The target was a bacterial type I restriction enzyme R protein N-terminal domain-containing protein.

Target sequence: MPGQALQWFKTEEQEGKTRVFDPLRRRFVALTPEEEVRQKMLYLLVEHLKVPAGLLAVEYSVKVNGLDKRADAVVFGSDGSPLMIVECKAPSVKLTEDVLEQAVRYHSALRPKYLLLSNGAVMHCFKAEGQVLRPLDHLPDYAEMIG

Starting minibinder sequence: MKKLKKLPKRFQKFFEEIIEEVLEYFYDFMDEEDREELYEMLYEFYKKLKKKPKLTQEDYLVVLLKVRIHFLEKRRERQ

Predicted starting complex, target first:
């Protein structure tokens, strides 16, 4: 039903601070540079890549070495299998070893088909093939992710 | 490349696998200076990893991703 159209980039001012509505978490959150990257990525995943909103988890908890950590987003198949891990950083943040170590740990824990990394200025998508992560020249839509 | 050939055999094999993956993907892009840069990046990783008694799949993926991202960004800048 069209009545479930998601609202993207709705902002409000509260006590001098800008907040942005996250339609997946259904609440306003602080609009930081990193959150702006995340919201643009969530919009891309749902509206362009056609990921069903109910299969896109934001701030998903992952156990790494017995500690609870959170991946920025995870795309799931209808069977509950993880298809893609998404990691977003603020534009001023380079994709350093520390950032990549985090992404690799989440990948090792969940074993998704895809890894998507972005700092807003650049975006890198990789497909897992055996023991390697092969770069893609395109972003897979949901149909490709499940095929 | 000369520095990588002097490393312990476990690092030579580890980096050879990464070099093969990177060169295969970037075959038409990388010139000799890019290859030397790749070798220098791997040597810097060696300095960080040399104390580890065992190299893991996670170590492999981190090094591979860092190198691939670096050269993907260079390719975009040249386009």
């Amino acid at each position: 039903m069209p009545g479930q159209a998601l609202q993207w980039f709705k902002t409000e001012e509260q006590e001098g601070k800008t907040r942005v509505f996250d339609p997946l978490r259904r609440r306003f959150v602080a609009l930081t540079p990193e959150e702006e990257v995340r919201q643009k990525m969530l919009y891309l995943l749902v509206e362009h890549l056609k990921v069903p909103a109910g299969l896109l988890a934001v701030e998903y908890s992952v156990k790494v070495n017995g500690l609870d950590k959170r991946a920025d987003a995870v795309v799931f198949g209808s069977d509950g299998s993880p298809l893609m891990i998404v990691e977003c950083k603020a534009p001023s943040v380079k994709l350093t070893e520390d950032v990549l170590e985090q992404a690799v740990r989440y990948h090792s824990a969940l074993r998704p088909k895809y890894l998507l990394l972005s700092n807003g200025a650049v975006m890198h998508c990789f497909k897992a093939e055996g023991q390697v992560l092969r770069p893609l020249d395109h972003l897979p839509d949901y149909a490709e992710m499940i095929g | 490349m000369k520095k990588l050939k002097k490393l312990p055999k476990r690092f030579q094999k580890f980096f050879e696998e990464i070099i093969e993956e990177v060169l295969e993907y970037f075959y038409d892009f990388m010139d000799e200076e890019d290859r030397e840069e790749l070798y220098e990046m791997l040597y810097e990783f060696y300095k960080k990893l040399k104390k580890k008694p065992k190299l893991t799949q996670e170590d492999y993926l981190v090094v591979l991703l860092k190198v691939r991202i670096h050269f993907l960004e260079k390719r975009r800048e040249r386009q």

All structures and binding effects described here were computed rather than measured.

## Mutant 1: positions 17, 58 and 66

Changing the binder's glutamate 17 to arginine, glutamate 58 to aspartate and lysine 66 to tyrosine improved predicted binding over the starting design. In helix 4, Lys66 had touched only the target's Leu100, whereas the broader tyrosine ring also covered Thr96 and Glu97. Asp58 kept the hydrogen bond to the target's Ser108 and the contact with Val104. Position 17, in helix 2, made no lasting contact in either form. Although packing around the target's Val132 loosened, the edits won as a group and were carried forward as the reference, the best design so far.

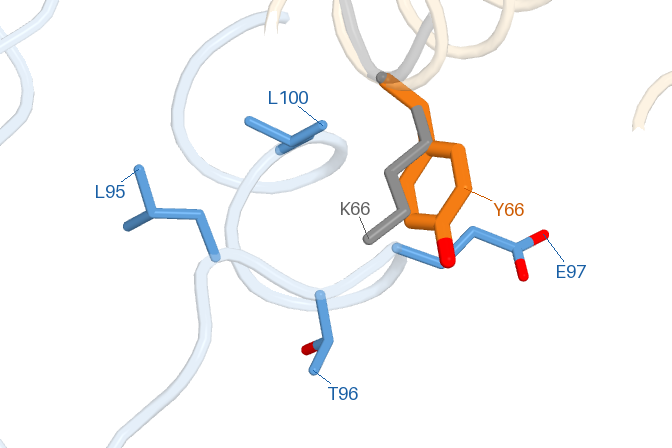
Lysine 66 to tyrosine near Thr96, Glu97 and Leu100, with the old side chain gray, the new one orange and target residues blue. Dashes in these pictures mark polar contacts in a single prediction; only those that persist from model to model count as bonds in the text.

## Mutant 2: positions 21, 62 and 76

Glutamate 21 to serine, valine 62 to lysine and arginine 76 to lysine together gave a far poorer predicted binder, which could not be placed reliably on the target. Glu21 and Arg76 had only grazed the surface, while Val62 had rested against the target's Glu101 and Val104. A long, charged lysine may have fitted badly there, but no edit was tested separately.

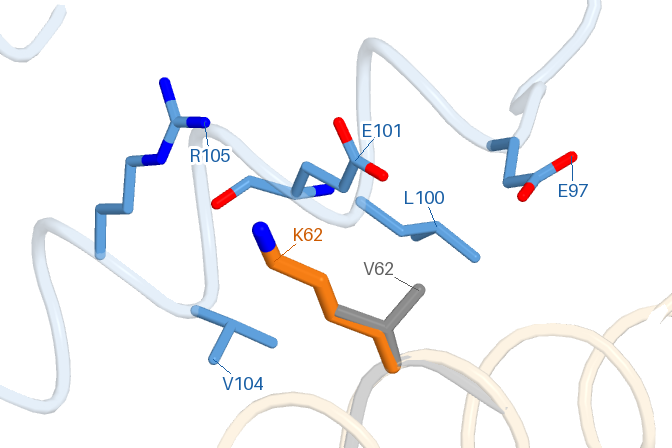
Valine 62 to lysine near the target's Leu100, Glu101 and Val104, with the mutant laid onto the reference pose.

## Mutant 3: position 60

With tyrosine 60 to phenylalanine in helix 4, the modelled interaction got stronger. Tyr60 had scarcely reached the target's Val132, but Phe60 packed against it, plausibly because a ring without a hydroxyl suited this nonpolar side chain. The binder's Glu21 and Leu64 also regained contact with Val132, and Tyr25 formed a hydrogen bond to the target's Asp137. This mutant became the reference.

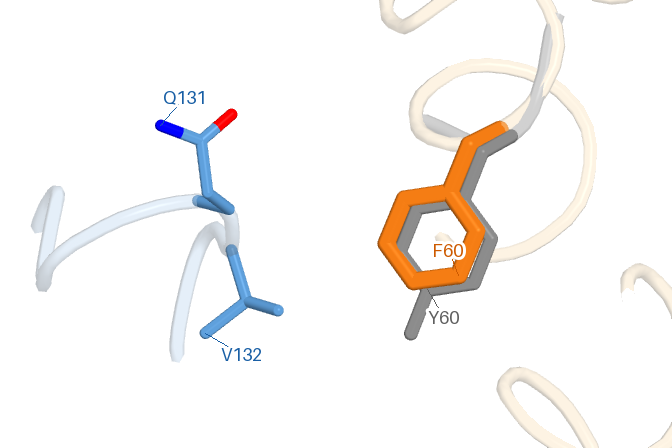
Tyrosine 60 to phenylalanine beside the target's Gln131 and Val132.

## Mutant 4: positions 60, 69 and 72

Combining phenylalanine 60 to leucine, isoleucine 69 to proline and leucine 72 to valine greatly reduced predicted binding and left the binder's placement uncertain. In the reference, Phe60 had met the target's Val132, Ile69 had covered Leu100, His124 and Phe126, and Leu72 had touched His124 and Pro135. Proline lacks the backbone amide hydrogen that a helix needs, so distortion of helix 4 was a likely, though unisolated, cause.

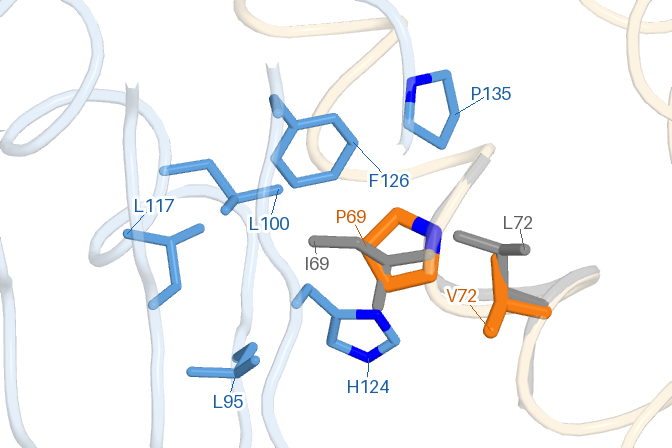
Isoleucine 69 to proline and leucine 72 to valine near the target's Leu100, His124, Phe126 and Pro135, laid onto the reference pose.

## Mutant 5: position 25

Tyrosine 25 to histidine, in helix 2, left predicted binding essentially unchanged. The smaller ring still lay against the target's Pro135 and added contact with Arg134, but lost the hydrogen bond to Asp137. The binder's Leu72 also slipped off Pro135. The hydrogen bond appeared dispensable, and the reference kept Tyr25.

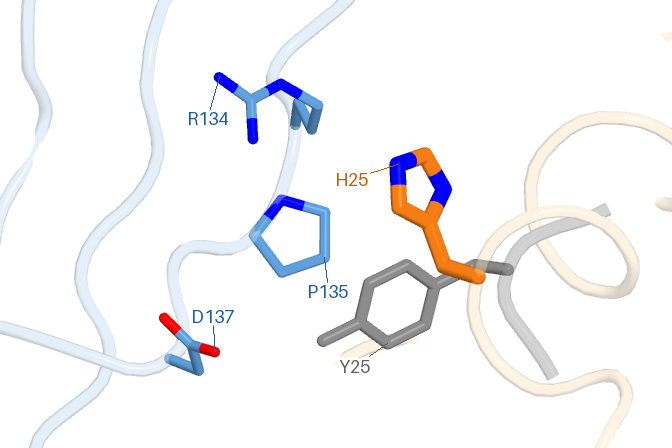
Tyrosine 25 to histidine beside the target's Arg134, Pro135 and Asp137.

## Mutant 6: position 69

The mutant carrying isoleucine 69 to methionine underperformed in silico. Met69 retained the contacts with the target's Leu100, His124 and Phe126 and extended to Leu95, while the binder's Leu65 gained Leu100. However, Glu21 lost the target's Val132, and Tyr25 lost its bond to Asp137. Compact, branched isoleucine may have fitted this hydrophobic patch better than a flexible chain with more reach.

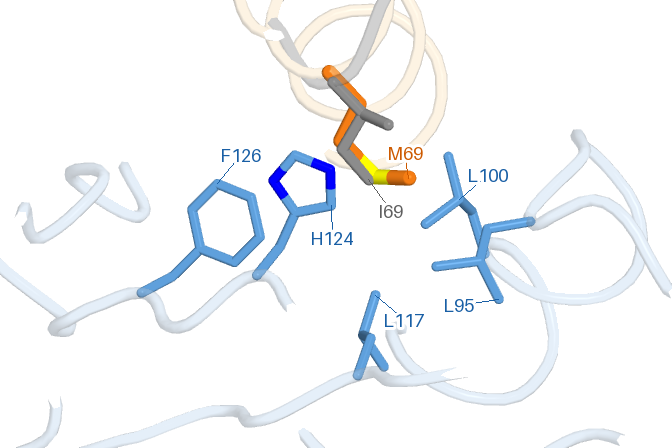
Isoleucine 69 to methionine among the target's Leu95, Leu100, His124 and Phe126.

## Mutant 7: position 29

Predicted binding was about the same after phenylalanine 29 to glutamine. Neither side chain at this helix 2 position engaged the target steadily, which probably explained the indifference to polarity. The edit was not kept.

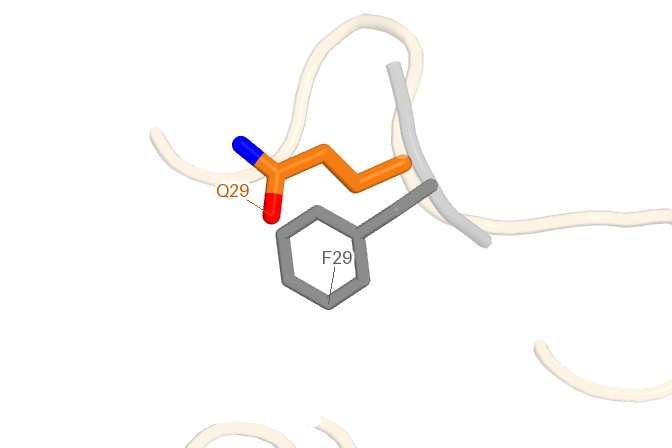
Phenylalanine 29 to glutamine, with no target residue close enough to be drawn.

## Mutant 8: position 21

The modelled interaction got much weaker with glutamate 21 to arginine. Arg21 touched the target's Val132 as Glu21 had, but the binder's Val62 lost Leu100, and Arg75 lost its salt bridge to Asp137. The new positive charge lay near the target's Arg134, so repulsion may have disturbed the binder's seating.

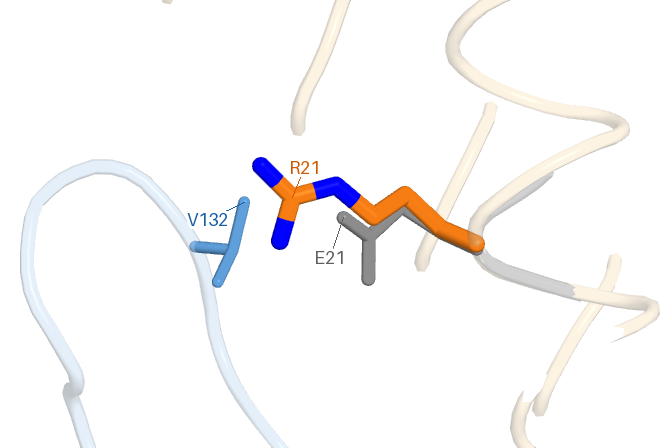
Glutamate 21 to arginine beside the target's Val132.

## Mutant 9: position 76

Arginine 76 to tryptophan, near the end of helix 4, performed on a par with the reference in silico. The arginine had only brushed the target, whereas the large indole packed against its Val122 and His124. Meanwhile, the binder's Tyr25 and Arg75 lost their polar links to the target's Asp137, perhaps offsetting that gain. Arg76 was retained.

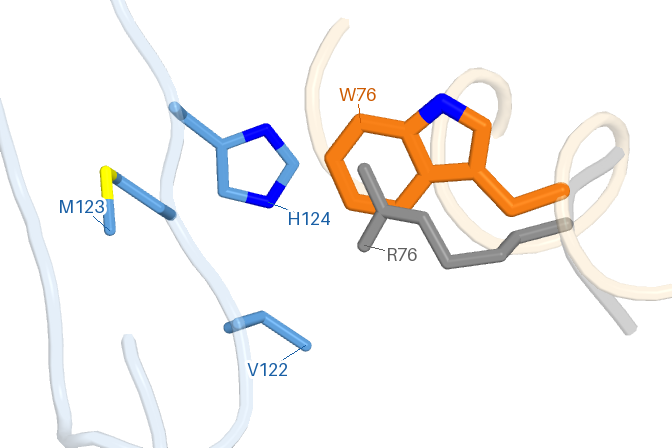
Arginine 76 to tryptophan near the target's Val122, Met123 and His124.

## Mutant 10: position 72

Leucine 72 to threonine yielded a better predicted binder. Leu72, in helix 4, had touched the target's His124 and Pro135, and Thr72 touched only His124. A smaller, more polar residue may have suited the histidine, although the contacts alone did not explain the gain. The edit entered the reference.

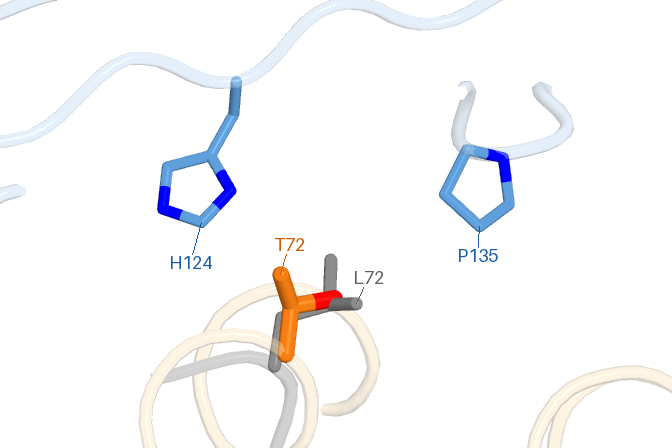
Leucine 72 to threonine beside the target's His124 and Pro135.

## Mutant 11: position 68

Arginine 68 to glutamine, also in helix 4, greatly improved predicted binding. Gln68 preserved the hydrogen bond to the backbone of the target's Leu133 and the contact with Pro135, and it added packing on Phe126. The binder's Glu21 gained packing and a salt bridge with the target's Arg134, while Tyr25 and Arg75 let go of Asp137. A shorter, neutral amide probably satisfied the exposed strand backbone without bringing positive charge close to Arg134. This mutant became the reference.

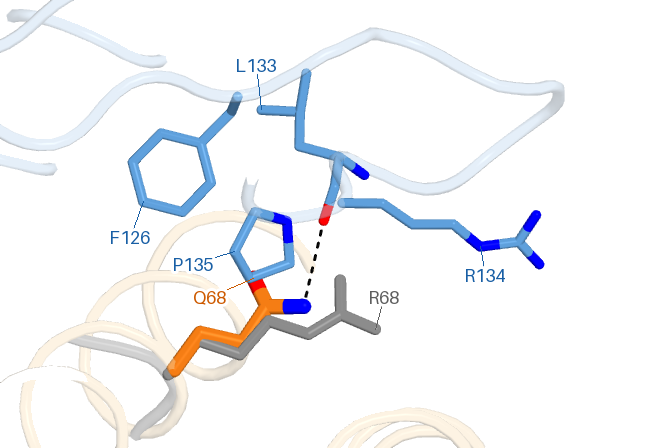
Arginine 68 to glutamine among the target's Phe126, Leu133, Arg134 and Pro135.

## Mutant 12: position 57

Glutamine 57 to tyrosine, early in helix 4, made no appreciable difference to predicted binding. Gln57 had hydrogen-bonded to both the backbone and the side chain of the target's Gln131. Tyr57 kept the backbone bond and replaced the other with packing, while the binder's Leu61 lost Val132. The exchange appeared even and was not adopted.

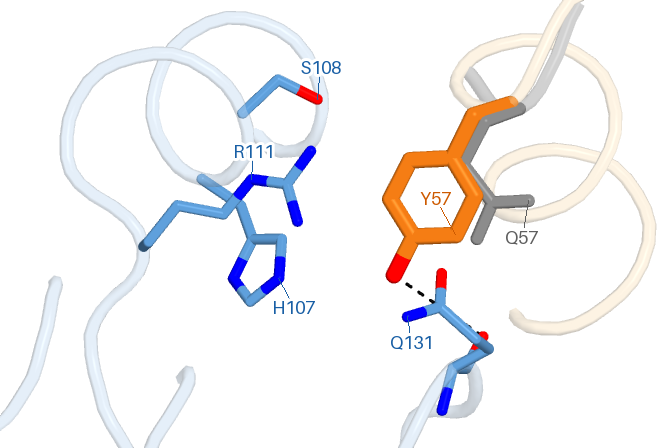
Glutamine 57 to tyrosine near the target's His107, Ser108, Arg111 and Gln131.

## Mutant 13: position 45

After phenylalanine 45 to asparagine in helix 3, the modelled interaction was about as strong as before. The ring had leaned on the target's Glu97, and the amide hydrogen-bonded to it instead. Either kind of contact seemed adequate, and Phe45 stayed.

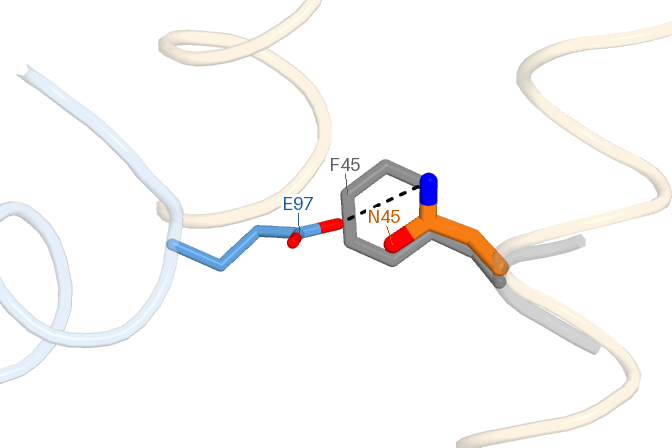
Phenylalanine 45 to asparagine beside the target's Glu97.

## Mutant 14: positions 21, 25 and 66

Glutamate 21 to valine, tyrosine 25 to phenylalanine and tyrosine 66 to methionine together left predicted binding little changed. Val21 kept the target's Val132 but gave up Arg134, including the salt bridge. Phe25 still met Pro135, and Met66 covered Thr96, Glu97 and Leu100 as tyrosine had. In this combination, neither the salt bridge nor a ring at position 66 appeared essential. None of the edits was kept.

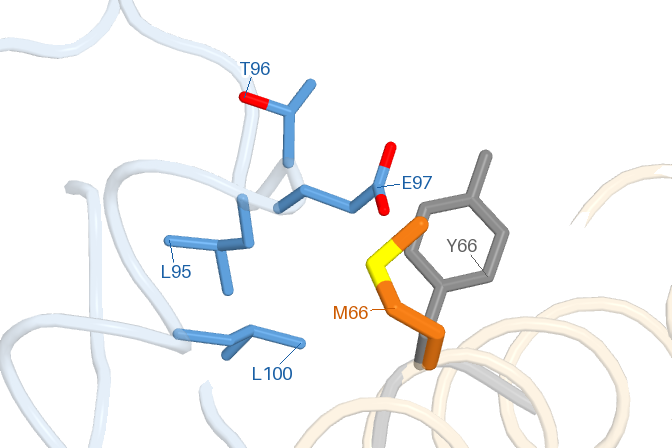
Tyrosine 66 to methionine near the target's Thr96, Glu97 and Leu100.

## Mutant 15: position 45

Phenylalanine 45 to lysine gave a comparable predicted binder. Lys45 replaced packing on the target's Glu97 with a salt bridge, but the binder's Tyr66 lost Thr96 and Glu97. As with asparagine, a polar link here brought no net benefit, possibly because water competes for such groups. The reference stood.

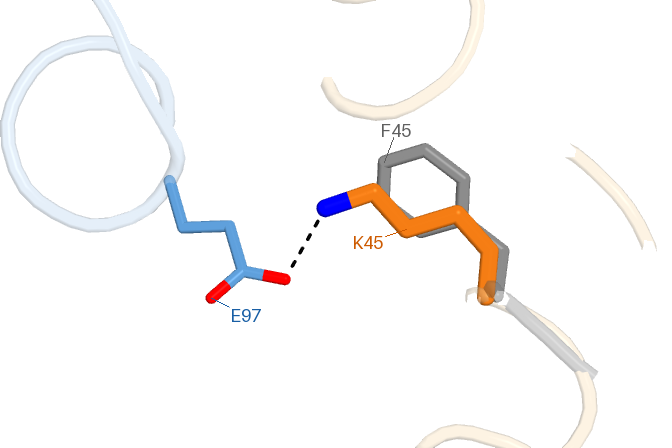
Phenylalanine 45 to lysine beside the target's Glu97.

## Mutant 16: positions 25, 45 and 58

A mutant with tyrosine 25 to methionine, phenylalanine 45 to tyrosine and aspartate 58 to glutamate roughly matched the reference in silico. Met25 and Tyr45 maintained packing on the target's Pro135 and Glu97, respectively. Glu58 kept Val104 and the hydrogen bond to Ser108, against which it also packed. The binder's Glu21 stopped packing on Arg134, and Tyr66 lost Thr96. The main contacts survived, and the edits were set aside.

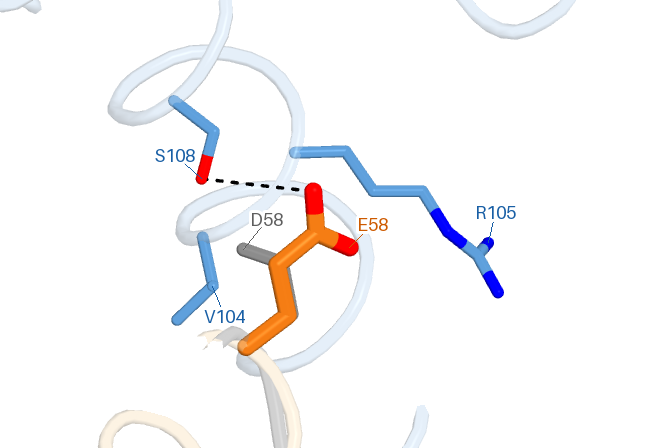
Aspartate 58 to glutamate near the target's Val104, Arg105 and Ser108.

## Mutant 17: position 73

Predicted binding was reduced by glutamate 73 to tyrosine in helix 4. Glu73 had both packed against and hydrogen-bonded to the target's His124. Tyr73 packed against His124 and Val122 without that bond, and the binder's Glu21 stopped packing on Arg134. Extra surface apparently did not compensate for the histidine's lost polar partner.

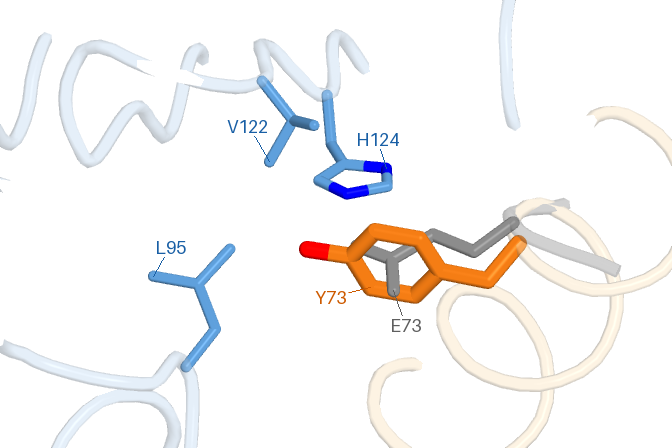
Glutamate 73 to tyrosine near the target's Leu95, Val122 and His124.

## Mutant 18: position 69

The modelled interaction got weaker with isoleucine 69 to leucine. Leu69 kept the target's His124 and reached Leu95, but left Leu100 and Phe126. Since leucine and isoleucine differ only in branching, this result, like that for methionine, suggested that shape mattered here beyond hydrophobicity.

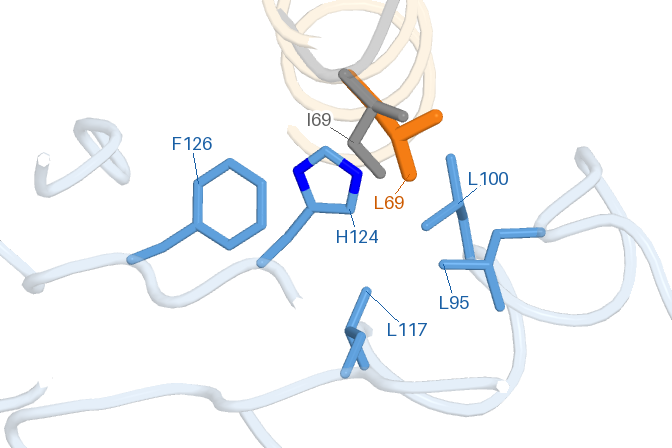
Isoleucine 69 to leucine among the target's Leu95, Leu100, His124 and Phe126.

## Final design and target preferences

The best design was mutant 11, a far better predicted binder than the start, with a confidently modelled interface. It carried Arg17, Asp58, Phe60, Tyr66, Gln68 and Thr72.

Final sequence: MKKLKKLPKRFQKFFERIIEEVLEYFYDFMDEEDREELYEMLYEFYKKLKKKPKLTQDDFLVVLLYVQIHFTEKRRERQ

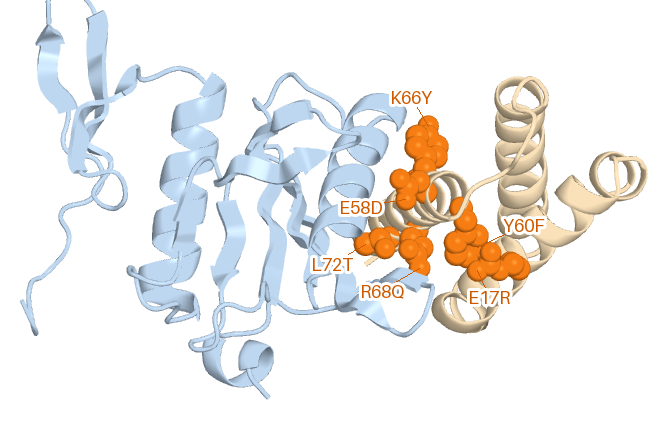
The final complex, with the target pale blue, the binder pale orange and side chains that differ from the start as orange spheres.

The predictions favored an intact helix 4 presenting nonpolar residues to the target's Leu100, Val104, Phe126, Val132 and Leu133. The binder's Phe60, Leu61, Val62, Leu64, Leu65 and Ile69 supplied this surface, with phenylalanine preferred to tyrosine at 60 and isoleucine to methionine or leucine at 69. Tyrosine or methionine at 66 covered the adjoining edge.

Around this core, the predictions favored neutral Gln68 bonding to the target's Leu133 backbone, with small Thr72 and hydrogen-bonding Glu73 against His124. Either acidic residue at 58 reached the target's Ser108. Binder positions 25, 29, 45, 57 and 76 tolerated substitution without gain, and links to the target's Asp137 seemed expendable. The computed results argued against arginine at 21 or 68, near the target's Arg134, and against tyrosine at 73. Lysine at 62 and proline at 69 also looked best avoided, although each was seen only alongside other edits.